Interviewer: What is the target?

Designer: The phosphohistidine phosphatase SixA from Pseudoteredinibacter. The site is mostly two loops and their flanking residues, mixing hydrophobic and acidic side chains.

Interviewer: The target sequence is MRLFILRHGQASYQAPSDAERELTERGRLETEIIIREHLVQLNHPPVIVSSPYVRAQQTAQIAAEQLGLASQSIEAIKRAPWQELRSESSPERTITRIGEWFEHNPGRDLLCVSHQPLVGQLINILADLIPGRHMMGTSALACLEGEDCLPACMDLLALHQP

The starting design, a 79-residue minibinder, is NPFLKKYGLEDLSEEKQELVLKRHKEFVAEYDAYFAPYLEKMPEDKLKEVKKLAEDGEKQKASNIIEKHFGIGPLANYR

Predicted complex (target, then binder):
Amino acid sequence: MRLFILRHGQASYQAPSDAERELTERGRLETEIIIREHLVQLNHPPVIVSSPYVRAQQTAQIAAEQLGLASQSIEAIKRAPWQELRSESSPERTITRIGEWFEHNPGRDLLCVSHQPLVGQLINILADLIPGRHMMGTSALACLEGEDCLPACMDLLALHQP
Amino acid sequence: NPFLKKYGLEDLSEEKQELVLKRHKEFVAEYDAYFAPYLEKMPEDKLKEVKKLAEDGEKQKASNIIEKHFGIGPLANYR
């Protein structure tokens, strides 16, 4: 199985709340670039899931558009956000949710759009990495592979920065 | 096992528990090899602190102390 973890693009602080922060133009462009350079080449695009926060949803929509997903797939991202992808979520809950998803979706890959610190915690726990070596800036894309979505049981194949 | 307990994995099948522990053992060996030359150069008081943190399963805190002392790697990048 392949798991892709994407940190949302650069977002503005000019918003009524943190949850409503929107991507900047730079954040949109960097997201387009990272997806076009690294995910468009895949024979089968991943299923996309996102945190409910606006900046993550906007990032997921850009990814879905770059990958040429159908309108119903794009709508599913908006209708079924994952609370476990919020920055406040414990990585253990997130890993459990991802593992359950793979159990119900054999042969499919997953792209999770989320936030720091969670995205960094996920890659370090799943690939059992040395802390502080693998940083995820905005629009960074991690590619993980393994047979089980469990701590230490995946390999970090790539970490791309825009 | 402390690693299994840390992530609530004690209910997994025996096969999956063995897989997790095998993979973690490989990480521990890599971690130890990476930090060994730095630990040889640490003051005794900081070395005791680092070893206790690592023994208690706080590898992130342990590596942060080493990295800060030698001016290597970003200290807060993981958090």

How do they meet?

Designer: Binder F3, Y7 and L9 gather around target P151, while the binder's second helix reaches target D128, D148 and D155. All structures and binding effects here come from computation rather than measurement.

Interviewer: What happens with L9E and R23K?

Designer: Predicted binding is much weaker, so neither is kept. In the starting design, loop residue L9 rests against target P151, and R23, in helix 2, forms a salt bridge with target D155. A charge beside proline may be unfavorable, but the variant has no reliable pose, and the two effects cannot be separated.

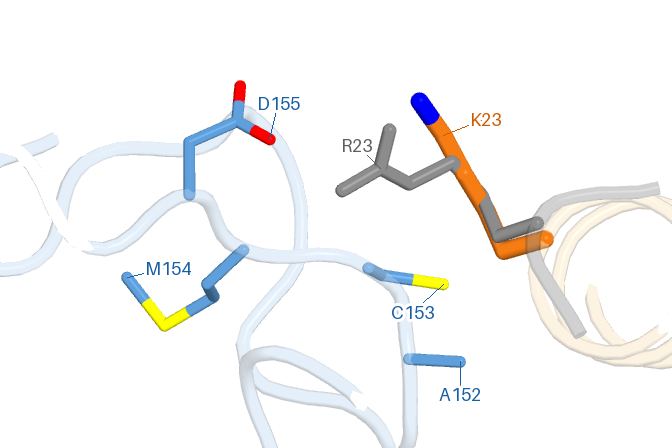
R23K near target A152, C153 and D155, with the old side chain gray, the new one orange and target residues blue. In every panel, a dashed line is a polar contact in that particular model; the discussion ignores those that don't recur across predictions.

Interviewer: And L9W alone?

Designer: It is predicted to weaken binding, and leucine stays. Tryptophan may be too bulky for the space beside target P151, though no dependable pose confirms that.

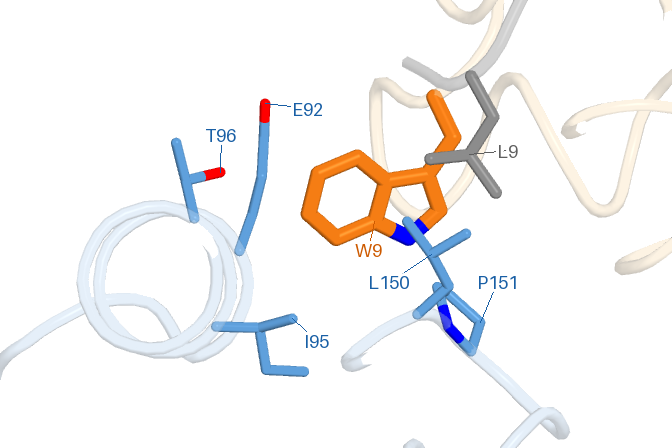
L9W near target E92, L150 and P151.

Interviewer: What about L12I with R23M?

Designer: The pair is expected to hurt badly and is dropped. Loop residue L12 only grazes target L150, while methionine at 23 cannot form a salt bridge with target D155. That loss could matter, but the new pose is too uncertain to interpret.

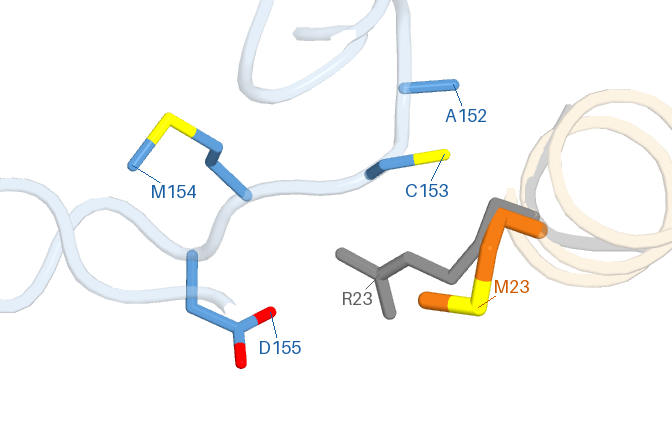
R23M near target A152, C153 and D155.

Interviewer: How do F27K and F35Y fare?

Designer: Predicted binding is much stronger, and this becomes the working design. Both lie in helix 2. F27 simply leans on target D128. Lysine keeps that contact, adds a salt bridge to target D155 and hydrogen-bonds to the backbone of target A127, A152 and M154. Position 35 hardly reaches target R133 either way. A positive amine among backbone oxygens is a plausible explanation, though neither replacement is tested alone.

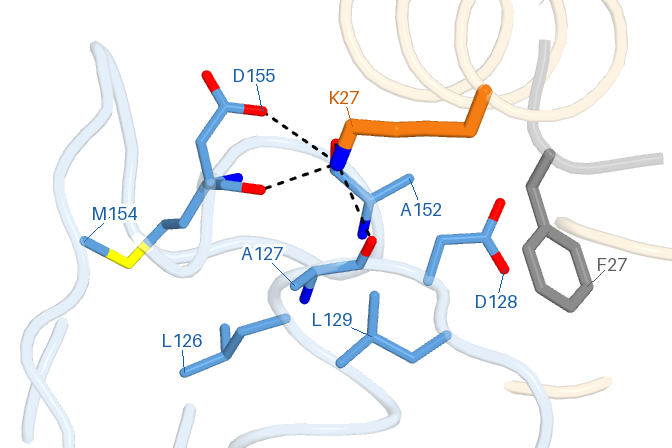
F27K among target A127, D128, A152, M154 and D155.

Interviewer: What comes of S63T with N77E?

Designer: Predicted binding is essentially unchanged, so the working design stands. In helix 4, T63 loses serine's hydrogen bond to target R133. Loop residue E77 gains bonds to target H134 and the I130 backbone, while binder K27 loses one to target A152. Gains and losses may cancel.

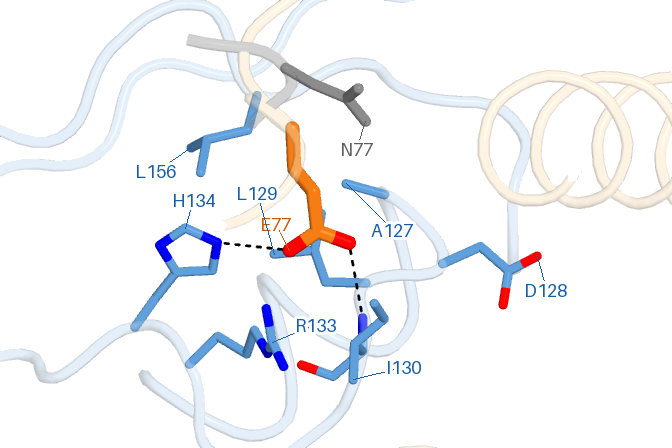
N77E near target L129, I130 and H134.

Interviewer: And L12W with Y78F?

Designer: They are predicted to weaken binding and are discarded. W12 extends from target L150 to P151, and F78, in the terminal loop, trades target L159 for L157 and A158. However, binder K16 loses its salt bridge to target D148, which the extra packing may not repay.

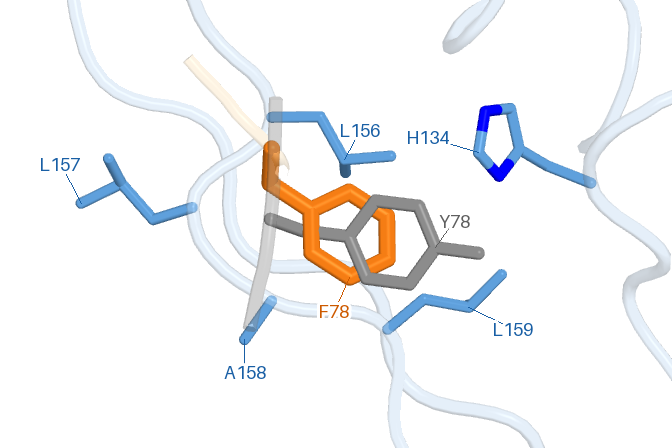
Y78F near target H134 and L156 through L159.

Interviewer: What does F3Y do?

Designer: It makes little predicted difference and is not adopted. This helix 1 ring still sits against target P151 and A152. Its new hydroxyl bonds to target D128, but binder K27 loses its bond to the target A152 backbone.

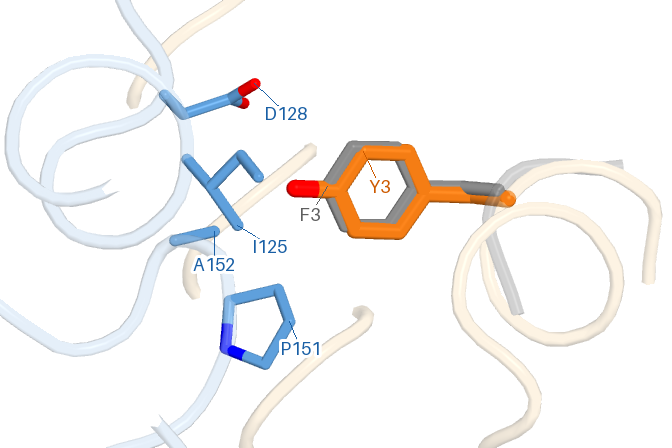
F3Y near target D128, P151 and A152.

Interviewer: How about R23H?

Designer: It is expected neither to help nor to hurt, so arginine stays. Histidine gives up the salt bridge to target D155, hydrogen-bonds to target E147 instead, and keeps touching target A152 and C153. That bridge seems replaceable here, perhaps because binder K27 also reaches D155.

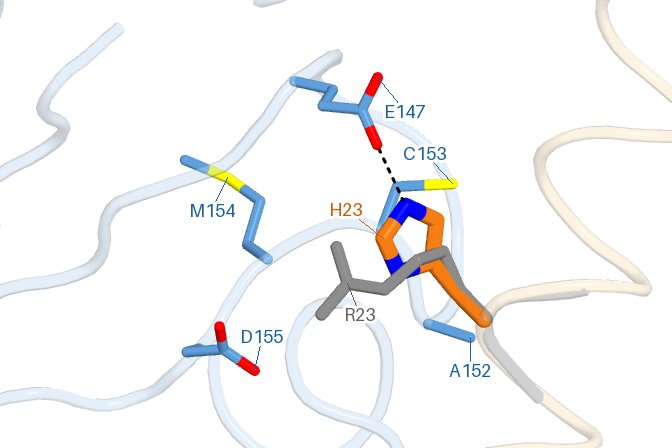
R23H near target E147, C153 and D155.

Interviewer: And R23K, now with R79L?

Designer: Predicted binding holds about level, and neither is retained. K23 switches its salt bridge from target D155 to E147, while position 79, at the chain's end, only brushes target L157 before and after. Lysine at 23 can therefore be tolerated in this setting.

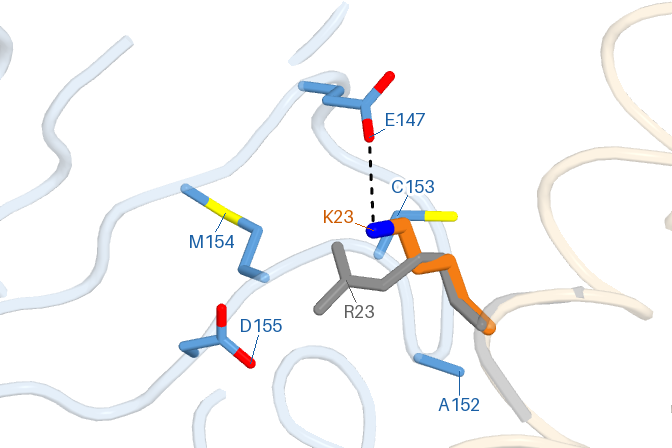
R23K near target E147, C153 and D155.

Interviewer: What happens with D32M?

Designer: It is predicted to strengthen binding greatly and joins the working design. Neither side chain at this helix 2 position makes steady target contact, so the effect is probably indirect. Binder K59, in helix 4, gains a salt bridge and a backbone hydrogen bond with target D128, while binder Q60, S63 and Y78 lose contacts. Removing the acid may free K59 or settle the helices differently.

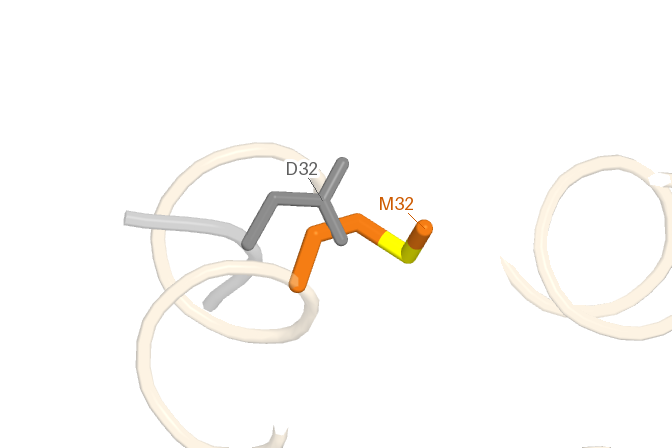
D32M, with no target residue close enough to be drawn.

Interviewer: What about K16F and H24K?

Designer: Predicted binding is weaker, so both helix 2 replacements are set aside. K16 forms salt bridges with target E103 and D148, which phenylalanine cannot do. K24 swaps histidine's hydrogen bond to target D128 for a salt bridge. That may not make up for leaving two acids without their partner.

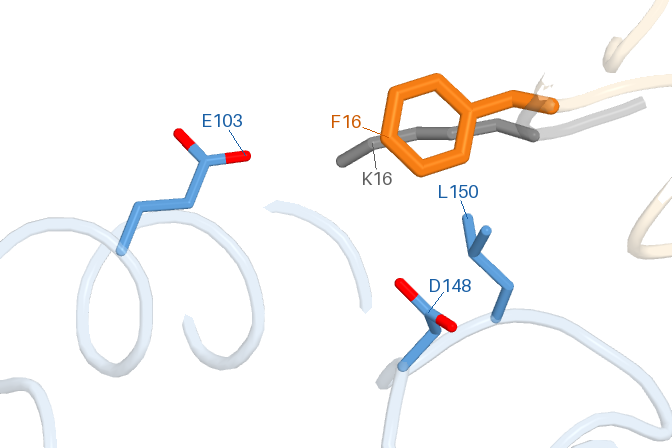
K16F near target E103, D148 and L150.

Interviewer: And R23L with K59R?

Designer: Together they are expected to hurt considerably and are not kept. L23 loses target D155 and A152, touching only C153. R59 preserves lysine's bonds to target D128 but moves from target P131 to I130. I suspect the lost polar contact at 23, though K59R may contribute.

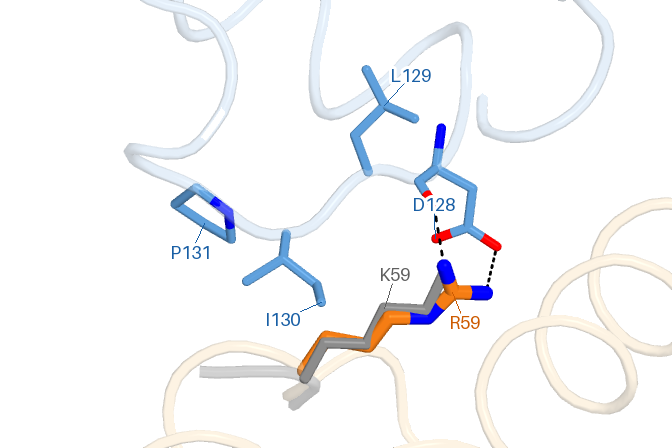
K59R near target D128, I130 and P131.

Interviewer: How does R23H fare alongside K27R?

Designer: This variant is predicted to weaken binding, leaving the working design as it is. H23 again bonds to target E147. R27 retains the bridge to target D155 but loses the backbone bond to target A127. R23H alone is roughly neutral before D32M, which suggests that arginine's broader tip fits less well at 27.

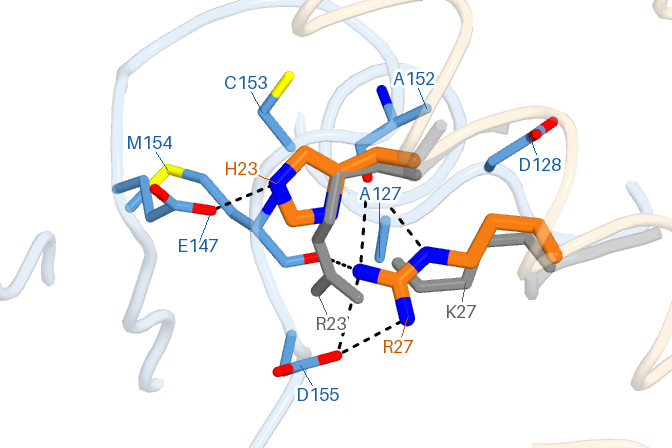
K27R and R23H near target A127, E147, A152, M154 and D155.

Interviewer: What follows from L9G and K59P?

Designer: Predicted binding is weaker, and both are dropped. Glycine has no side chain to cover target P151. Proline touches target L129 but forfeits lysine's bonds to target D128, and binder H24 and K27 lose D128 too. Proline may also distort helix 4, though either replacement could be responsible.

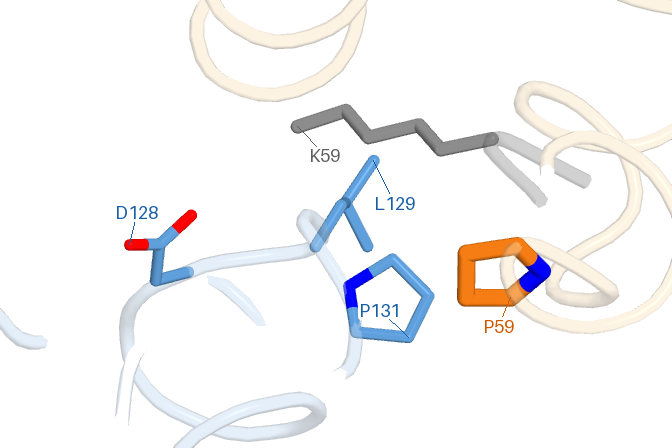
K59P near target D128, L129 and P131.

Interviewer: And Y35W?

Designer: Predicted binding scarcely moves, and tyrosine stays. Both rings only skim target I130, so the added bulk apparently finds little to grip.

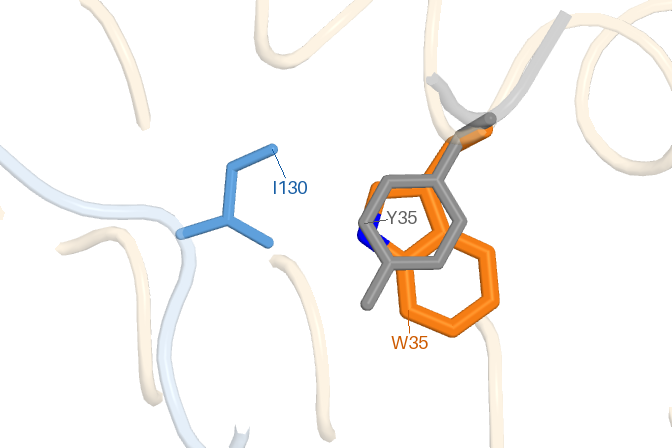
Y35W near target I130.

Interviewer: What about R23K with K59T?

Designer: The combination is expected to hurt and is left behind. K23 loses target D155, this time without gaining E147. T59 bonds to the target L129 backbone but gives up the salt bridge to target D128. Losing two charge pairs is a plausible cause.

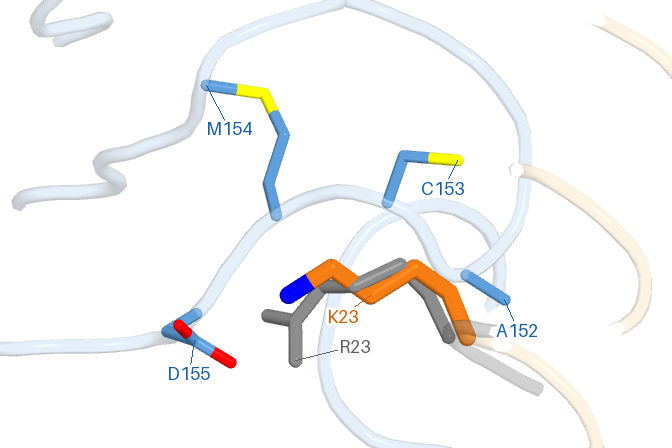
R23K near target A152, C153 and D155.

Interviewer: What does Y34F do?

Designer: Predicted binding is about the same, so tyrosine remains. This helix 2 ring still lies against target I130 and R133. Only the hydrogen bond to R133 goes, suggesting that the hydroxyl adds little.

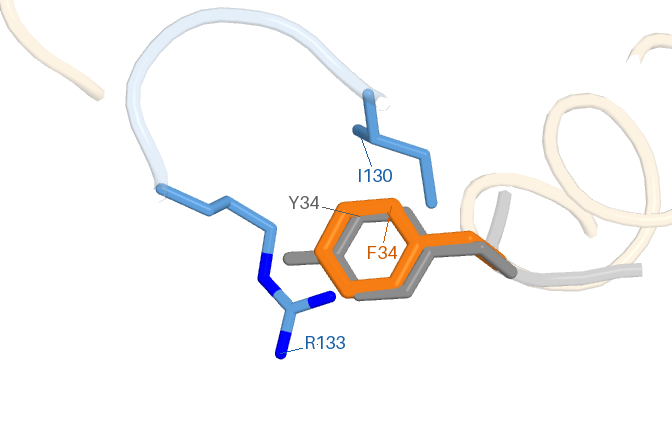
Y34F near target I130 and R133.

Interviewer: Which design is best overall?

Designer: The one carrying F27K, D32M and F35Y. Its predicted binding is much stronger than the starting design's, and its interface is modelled with confidence.

Its sequence is NPFLKKYGLEDLSEEKQELVLKRHKEKVAEYMAYYAPYLEKMPEDKLKEVKKLAEDGEKQKASNIIEKHFGIGPLANYR

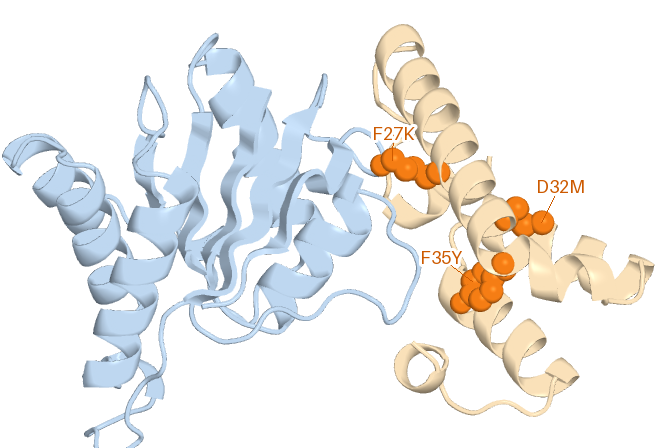
The whole final complex, with the target pale blue, the binder pale orange and side chains that differ from the start as orange spheres.

Interviewer: What does this target want from a binder?

Designer: The predictions favor positive side chains facing its acids: binder K16 at target E103 and D148, K59 at target D128, and K27 between target D155 and nearby backbone oxygens. Binder position 23 appears to need a polar group reaching target D155 or E147.

They also favor hydrophobic cover, with binder F3, Y7 and L9 around target P151, L12, L19 and V20 along target L150 and C153, and the rings of Y31 and Y34 on target I130. Away from direct contact, methionine is preferred to aspartate at binder 32.

They argue against tryptophan at binder 9. From paired replacements, and so less certainly, they also discourage glutamate or glycine there, hydrophobic residues at 16 or 23, arginine at 27, and losing the charge at 59.